The target was a cupin domain-containing protein from Pseudomonadota.

Target sequence: MQVVKLSYPAPPDRLETLISLTKSSNLRHELGTAFLQKGTRMPDDGKSTHSRHEVSVILEGKLSTTAGGITTILEAGDIVSIPAGEPQFSLVLEDTRLIYVFFDD

Starting nanobody, numbered sequentially along the chain: QVQLQESGGGLVQPGGSLRLSCAASGFTIRNLELRWYRQAPGEEREFVAFITSGSGRTNYADSVKGRFTISRDNGKNTLYLQMNSLKPEDTAVYFCVADGWGFGESWGQGTQVTVSS

The predicted pose of the binder on its target:
């Protein structure tokens, strides 16, 4: 059993890995946090794409996320699932704190 | 512009050692997970090792465990792979990868490692 206290990165850092797990020699799962200041675009330019499936939980704040050609406003309490390989970007509308999980299928 | 550039590859005899470097430019690696992959001709890319941000936790493919060491120097914005006790089976192009939420996944161009007697 591993216990980790929830914590967030301090600006200008945006991300903090809290748990990194290996399911096999080549499979990895990651849980981390983000703190994103209002006005931030993620990524700074273009779109981001990940090779792992993403599940993110918005704990505080508000951001506009575009993924798979669909734009959605995400607020505290929202949970988002984004398939591996799907390009995305986000515009941070209010200071936002989230937990993200990346996992291999 | 975000870029990763590998160096340190080359020809080495079995049992020898090499140290690969991966320099990042256009972004800071401090908060990113960093990985090494390799690909031999006609084969799929194979995971080699990763190192997390923060605590710097590492993991290795079974085929390289105990022989290879991944490390990072956030001050130099550089990822390393120390390869010891090299075998002909380690012959491949080695790629570094940086990955992070909202940042994406960026790959280097690769550096050739050849282990031959």
């Amino acid at each position: 059993m591993q216990v980790v206290k929830l914590s967030y990165p301090a600006p200008p850092d945006r991300l903090e890995t809290l748990i990194s797990l290996t399911k096999s020699s080549n499979l990895r799962h990651e849980l981390g946090t983000a703190f994103l200041q209002k006005g931030t675009r993620m990524p700074d330019d273009g779109k981001s794409t990940h090779s792992r499936h993403e599940v993110s939980v918005i704990l505080e704040g508000k951001l506009s996320t575009t993924a798979g050609g669909i734009t959605t406003i995400l607020e505290a309490g929202d949970i988002v699932s984004i398939p591996a390989g799907e390009p995305q970007f986000s515009l941070v509308l209010e200071d936002t704190r989230l937990i993200y999980v990346f996992f291999d299928d | 512009q975000v870029q990763l550039q590998e160096s340190g590859g080359g020809l080495v005899q079995p049992g020898g050692s090499l140290r690969l470097s991966c320099a990042a430019s256009g972004f800071t690696i401090r908060n990113l997970e960093l990985r090494w992959y390799r690909q031999a001709p006609g084969e799929e890319r194979e995971f080699v090792a990763f190192i997390t941000s923060g605590s710097g936790r590492t993991n290795y493919a079974d085929s390289v465990k105990g022989r290879f060491t991944i490390s990072r120097d956030n001050g130099k914005n550089t990822l390393y792979l120390q390869m010891n006790s090299l075998k002909p089976e380690d012959t491949a192009v080695y790629f570094c990868v940086a990955d992070g939420w909202g940042f994406g996944e960026s790959w280097g161009q690769g550096t050739q490692v050849t282990v031959s007697s």

All structures and binding effects here were computed rather than measured, and the predictions may be mistaken.

The first candidate carried p.Gly100Arg in CDR3, and its predicted interface was far less stable than that of the starting baseline. The glycine had lain just within reach of target Leu15 and His50, whereas the arginine variant could not be placed reliably. There was probably too little room for a long, charged side chain.

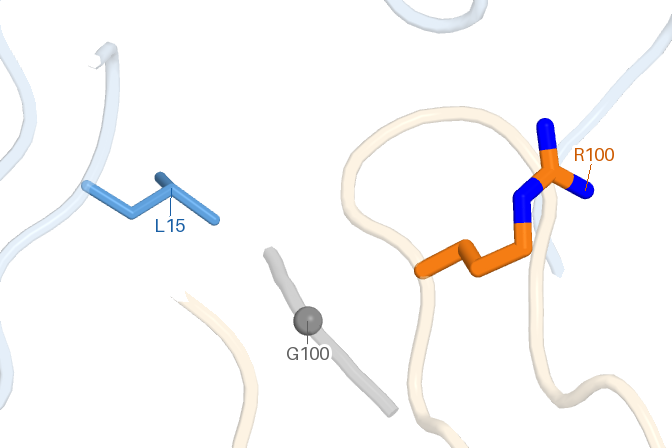
Close-up of p.Gly100Arg near target Leu15, laid onto the earlier pose, with the old residue gray, the new one orange and target residues blue. Dashes in these pictures mark polar contacts in a single prediction; the text counts only contacts that most of the models share.

The p.Glu33Thr + p.Phe50Glu variant was expected to bind far more tightly and became the baseline. In CDR1, Glu33 had formed salt bridges with target Arg28 and Arg52 but sat near the like-charged target Glu30; threonine instead hydrogen-bonded to target Thr17. In CDR2, position 50 traded packing against target Arg28 for hydrogen bonds to target Ser20 and Thr22. Binder Arg35 also paired with target Glu30 and escaped repulsion from target Arg28. Better-matched charges and polar groups plausibly explained the gain, though neither replacement was tested alone.

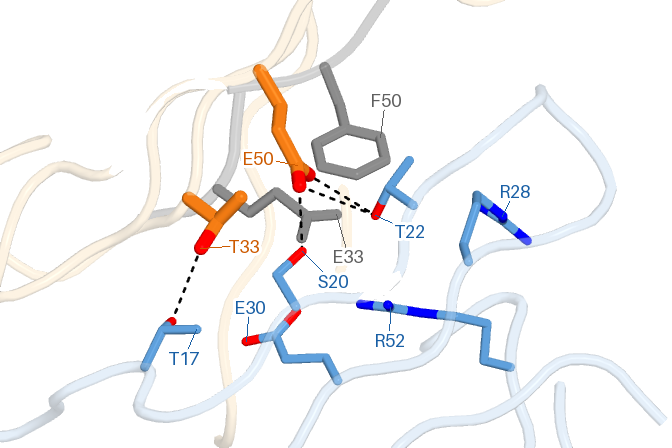
Close-up of p.Glu33Thr + p.Phe50Glu with target Thr17, Ser20, Thr22, Arg28, Glu30 and Arg52.

With p.Ser53Leu + p.Arg57Thr in CDR2, the modelled binder appeared to bind less tightly, so the baseline stayed. Leucine rested against target Leu15, Glu16 and Thr17 but lacked the serine's hydrogen bonds to Thr17. The shorter threonine lost the arginine's bond to the backbone of target Leu18. The added packing apparently did not repay these losses.

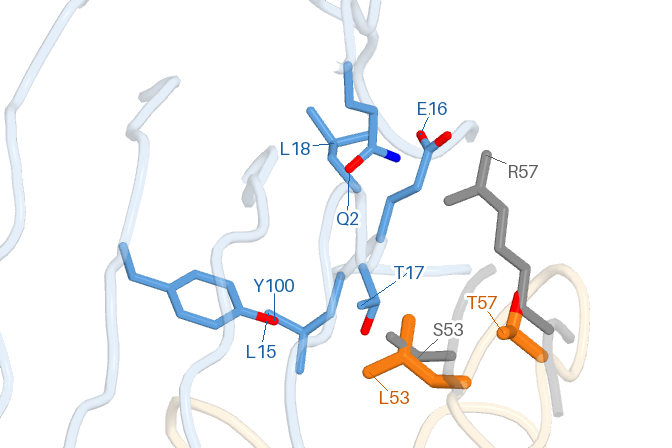
Close-up of p.Ser53Leu + p.Arg57Thr with target Leu15, Glu16, Thr17 and Leu18.

The single replacement p.Ser53Ala rendered the binder more potent in predicted binding and was carried forward. The serine's hydrogen bonds to target Thr17 gave way to a backbone-to-backbone bond with that residue, while the methyl group touched target Leu15. A small nonpolar side chain may have let CDR2 settle against this strand.

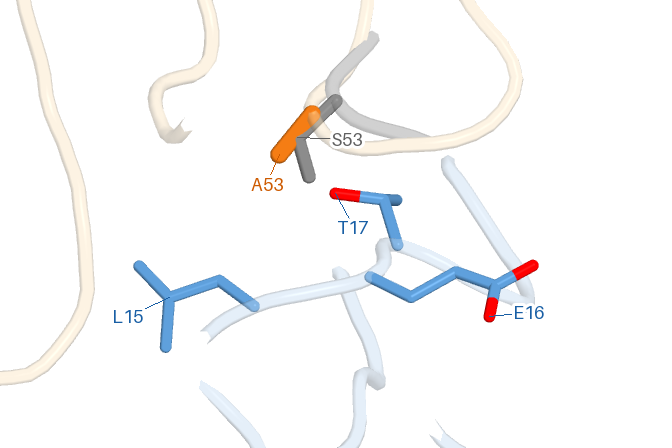
Close-up of p.Ser53Ala with target Leu15, Glu16 and Thr17.

Bearing p.Glu50Phe + p.Gly104Asp, the binder was predicted to bind less strongly, and the pair was dropped. Phenylalanine lay against target Ser20 and Thr22 but could not keep the glutamate's hydrogen bond to Ser20. In CDR3, aspartate turned the glycine's faint contacts into packing with target Ser48 and a bond to the backbone of target Thr49. However, binder Arg35 again approached target Arg28, and binder Trp101 lost its bond to target Ser56, which may have outweighed those gains.

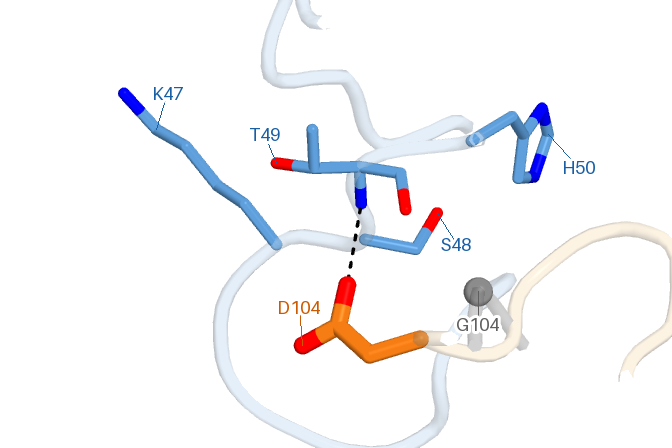
Close-up of p.Gly104Asp with target Lys47, Ser48, Thr49 and His50.

The modelled interface after p.Gly102Ile was far less stable, leaving the baseline unchanged. This CDR3 glycine had only skirted target Met42, Pro43, Ser48 and His50. Isoleucine pressed against Met42 and made a backbone bond to Ser48, but binder Trp101 lost its bond to target Ser56, and framework contacts with target Ser24 and Ser25 were lost. The loop may have needed the small size or flexibility of glycine to seat properly.

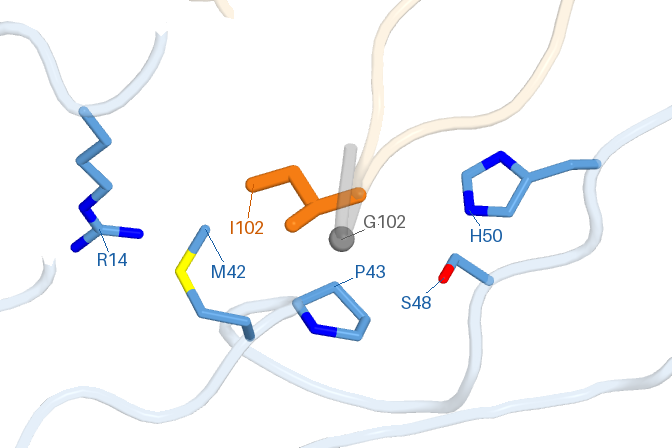
Close-up of p.Gly102Ile with target Met42, Pro43, Ser48 and His50.

The p.Arg35Gly + p.Glu105Ala variant was expected to bind far less tightly and was set aside. Removing the CDR1 arginine ended both its salt bridge with target Glu30 and its repulsion from target Arg52. In CDR3, Glu105 had made a salt bridge with target Arg28, a backbone bond with target Thr49 and a hydrogen bond to target Ser51; alanine kept none of them. Binder Asp99 picked up Arg28, apparently without compensating.

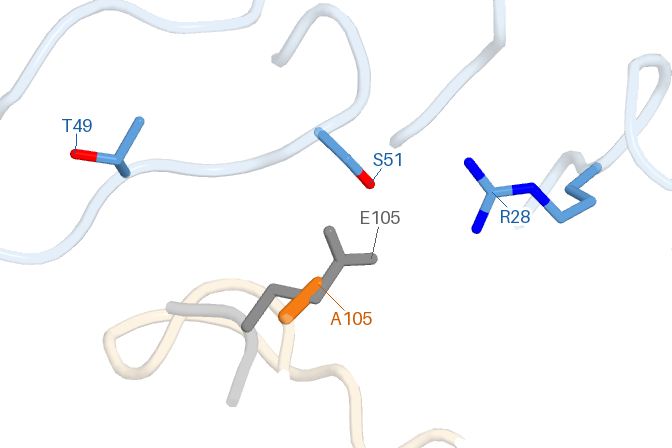
Close-up of p.Glu105Ala with target Arg28, Thr49 and Ser51.

With p.Arg35Tyr + p.Gly100Ala, predicted binding was looser, and the baseline held. Tyrosine leaned on target Arg28 but gave up the salt bridge with target Glu30. Alanine, like the glycine before it, merely brushed target Leu15 and His50, now also grazing target Phe102. The lost charge pair or crowding at position 100 could have been responsible.

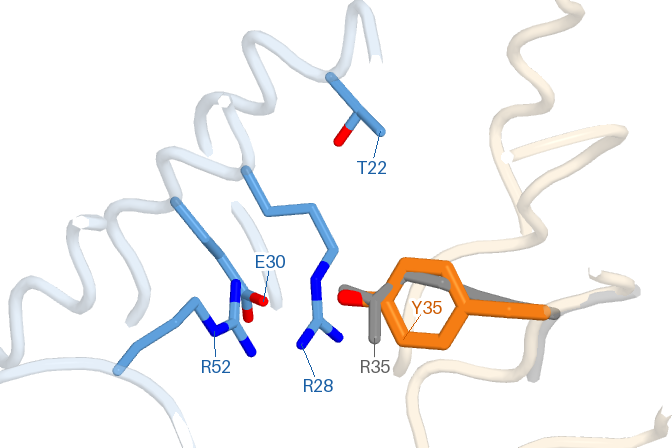
Close-up of p.Arg35Tyr with target Thr22, Arg28, Glu30 and Arg52.

Introducing p.Arg35His + p.Gly102Leu rendered the binder far less potent in the prediction, and neither was kept. Histidine lost the bridge to target Glu30 and found no lasting partner. Leucine reached target Met42 and Gln88, with backbone bonds to target Ser48 and His50. As with isoleucine, extra contacts at position 102 accompanied a poorer result, although here the arginine's loss may have contributed.

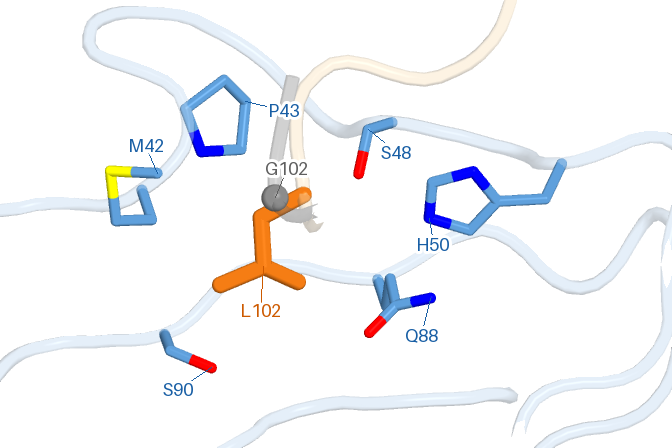
Close-up of p.Gly102Leu with target Met42, Ser48, His50 and Gln88.

Bearing p.Ala53Ser + p.Glu105Pro, the binder was computed to bind far less strongly, so the baseline remained. Serine bonded to the backbone of target Leu15, losing the alanine's backbone pairing with target Thr17. Proline touched target Leu27 and Ser51 but, with neither a carboxylate nor a backbone NH, forfeited the glutamate's links to target Arg28, Thr49 and Ser51. Reversing the earlier gain at position 53 probably added to that cost.

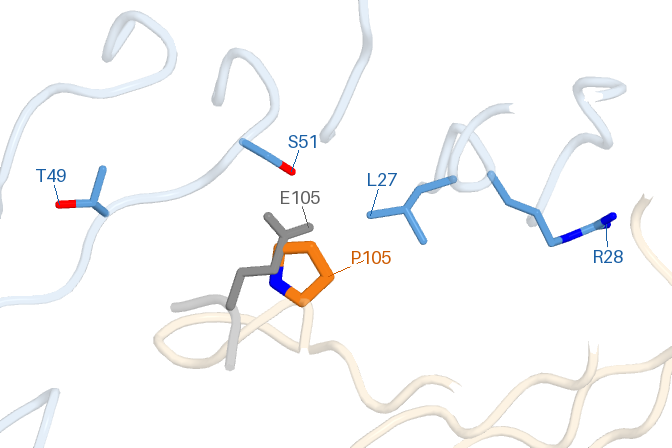
Close-up of p.Glu105Pro with target Leu27, Arg28, Thr49 and Ser51.

The predicted interface after p.Glu50Leu + p.Thr52Ser in CDR2 was less stable, and the candidate was discarded. Leucine hardly reached target Ser20, to which glutamate had hydrogen-bonded, while serine preserved the threonine's contact with target Thr17. The missing bond was the likelier cause, suggesting that this hydroxyl-bearing patch preferred a polar partner.

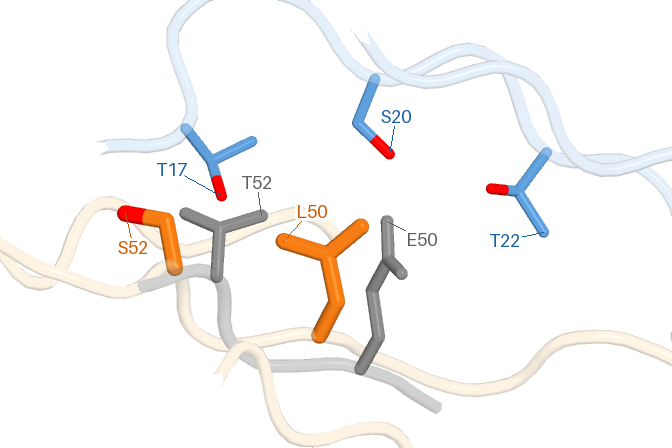
Close-up of p.Glu50Leu + p.Thr52Ser with target Thr17, Ser20 and Thr22.

The p.Gly54Ala variant was expected to bind less tightly than the baseline and was not retained. Where this CDR2 glycine had grazed target Leu15 and Glu16, alanine sat against Glu16. Neighboring binder Ala53, however, lost both its contact with Leu15 and its backbone bond to target Thr17. Even a methyl group seemed enough to shift the loop.

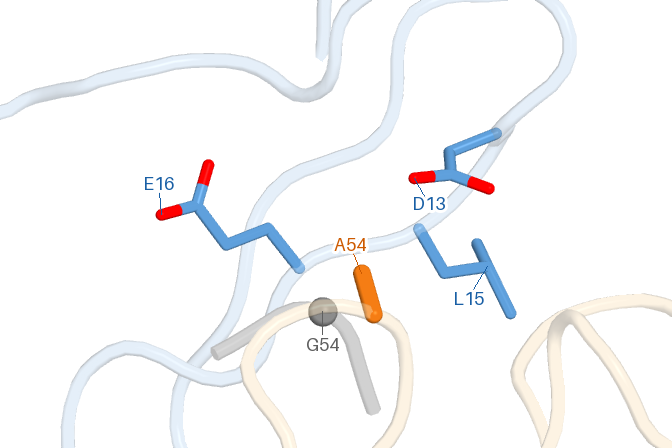
Close-up of p.Gly54Ala with target Asp13, Leu15 and Glu16.

With p.Trp101Asp + p.Gly104Leu in CDR3, predicted binding was far weaker, and the baseline stood. The tryptophan had nestled among target Leu15, Leu36, Met42, Leu98, Tyr100 and Phe102 while hydrogen-bonding to target Glu54 and Ser56; the glycine had lightly touched target Ser48, Thr49 and His50. No dependable binding arrangement emerged for the variant. A small acid would fill that largely hydrophobic pocket poorly and face Glu54's like charge, though the leucine could also have interfered.

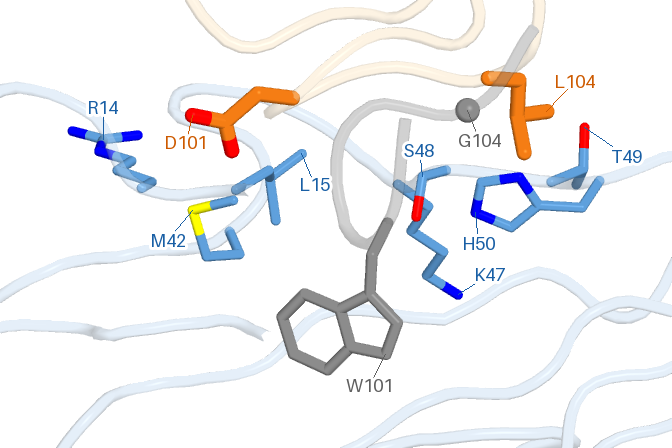
Close-up of p.Trp101Asp + p.Gly104Leu, laid onto the earlier pose, with target Leu15, Met42, Ser48, Thr49 and His50.

The pair p.Arg35Gly + p.Asp99Asn rendered the binder neither more nor less potent in predicted binding, and the baseline was kept. Glycine again lost the bridge to target Glu30. In CDR3, asparagine exchanged the aspartate's salt bridge with target Arg52 for a hydrogen bond and lost its bond to target His50. Yet repulsions also vanished, between binder Arg35 and target Arg52 and between binder Asp99 and target Glu30. Lost attraction and relieved repulsion may have cancelled, so Arg35 was not indispensable.

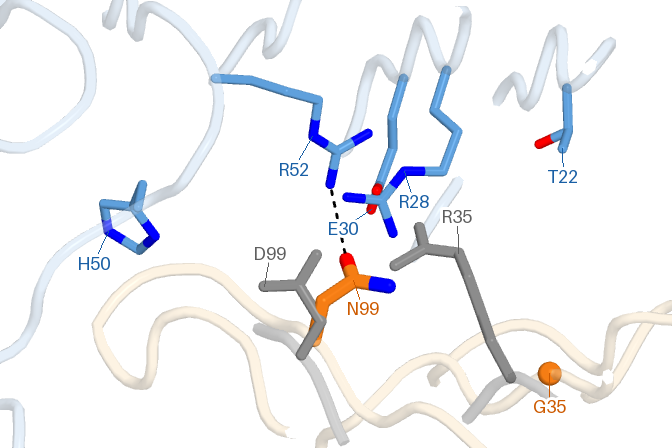
Close-up of p.Arg35Gly + p.Asp99Asn with target Arg28, Glu30, His50 and Arg52.

Bearing p.Arg57Asn + p.Gly102Ser, the binder was predicted to bind far less strongly, and both were rejected. In the baseline, Arg57 had only brushed target Leu18, and Gly102 had made its faint contacts around target Met42 and Ser48. The variant's position on the target was uncertain, so contacts offered no explanation, but the result fitted a need for glycine at position 102.

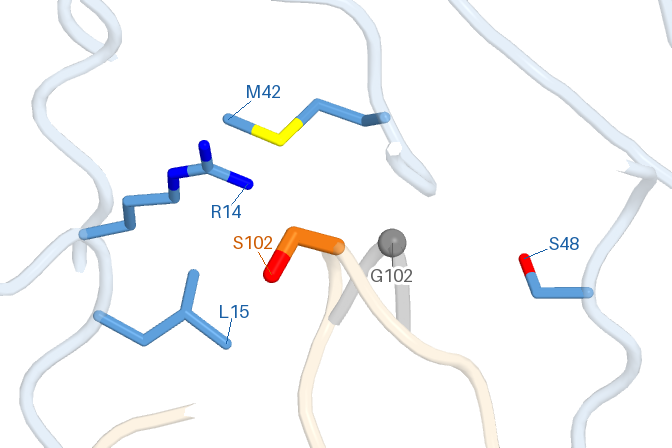
Close-up of p.Gly102Ser with target Arg14, Leu15, Met42 and Ser48.

The modelled interface after p.Arg57Ile + p.Phe103Tyr was more stable, making this candidate the baseline. Isoleucine stayed peripheral, like the arginine, just grazing target Thr17 and Leu18. In CDR3, phenylalanine had scarcely met target Pro43 and Ser48, whereas tyrosine hydrogen-bonded to target Arg14 and lay against target Leu15 and Met42. A ring with a polar tip plausibly suited this mixed surface, although the replacements' separate effects were unresolved.

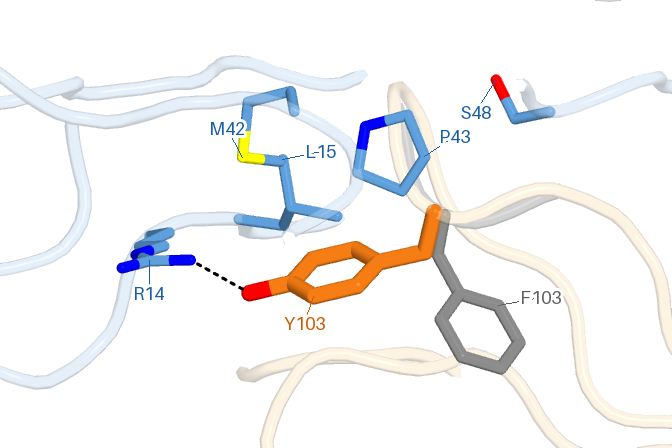
Close-up of p.Phe103Tyr with target Arg14, Leu15, Met42, Pro43 and Ser48.

The p.Glu50Phe + p.Tyr103Phe variant was expected to bind less tightly and was passed over. The rings maintained packing, with target Thr22 at position 50 and target Leu15 and Met42 at position 103. Gone were the glutamate's hydrogen bonds to target Ser20 and Thr22 and the tyrosine's to target Arg14, suggesting that packing alone was insufficient.

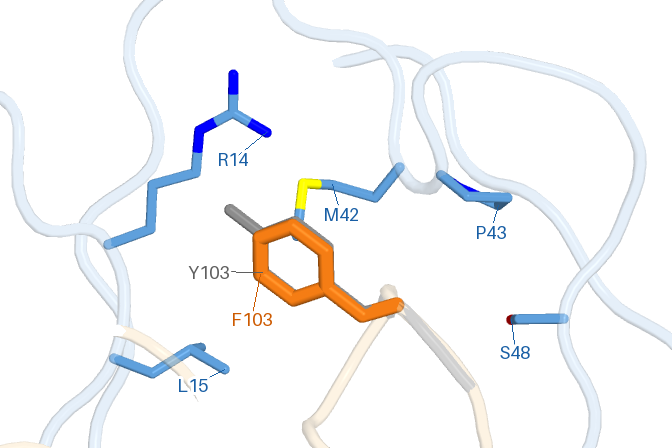
Close-up of p.Tyr103Phe with target Arg14, Leu15, Met42, Pro43 and Ser48.

With p.Asp99Asn + p.Tyr103Trp, the modelled binder appeared to bind less tightly, and the baseline was unchanged. Asparagine again reduced the salt bridge with target Arg52 to a hydrogen bond and lost target His50. Tryptophan left the tyrosine's site by target Arg14, Leu15 and Met42, only skimming target Pro43, Ser48 and His50. The larger ring may have fitted poorly, but either replacement could have contributed.

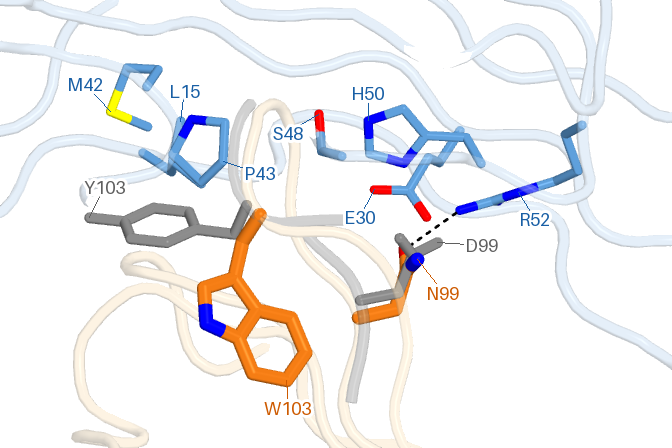
Close-up of p.Asp99Asn + p.Tyr103Trp with target Leu15, Met42, Pro43, Ser48, His50 and Arg52.

The best design combined p.Glu33Thr + p.Phe50Glu + p.Ser53Ala + p.Arg57Ile + p.Phe103Tyr. It had a confidently modelled interface and was predicted to bind far more tightly than the starting nanobody.

Final sequence: QVQLQESGGGLVQPGGSLRLSCAASGFTIRNLTLRWYRQAPGEEREFVAEITAGSGITNYADSVKGRFTISRDNGKNTLYLQMNSLKPEDTAVYFCVADGWGYGESWGQGTQVTVSS

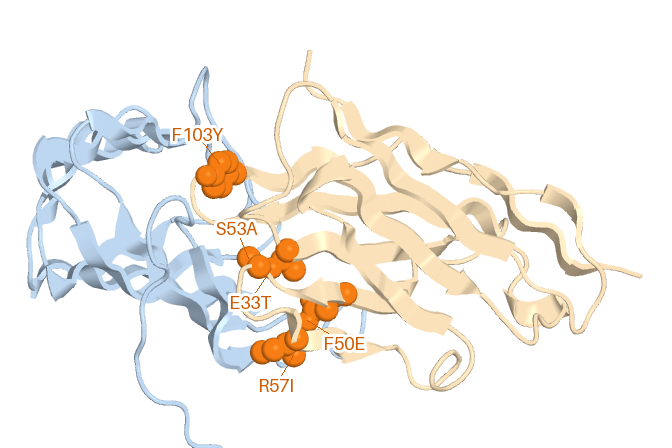
The whole final complex, with the target pale blue, the binder pale orange and side chains that differ from the start as orange spheres.

For this target, the predictions favored a CDR3 with Trp101 filling the hydrophobic pocket and Tyr103 lying across target Leu15 and Met42 while bonding to target Arg14. They favored acids at binder positions 99 and 105, facing target Arg52 and Arg28. Binder Arg35 complemented target Glu30, though it could be removed without predicted cost when Asp99 was neutralized too. Binder Arg30 paired with target Asp13, and framework Tyr37, Arg45 and Phe47 met the target loop around Ser25, but these were never varied.

The preferred design also had neutral threonine at position 33, glutamate at 50 to hydrogen-bond with target Ser20 and Thr22, and a small alanine at 53 beside the strand carrying target Thr17. The predictions argued against nonpolar residues at position 50, loss of the acid at 105, and side chains in place of binder Gly54, Gly100, Gly102 or Gly104. That evidence was clearest at 54, 100 and 102, where single replacements lowered predicted binding even though the glycines themselves made little contact.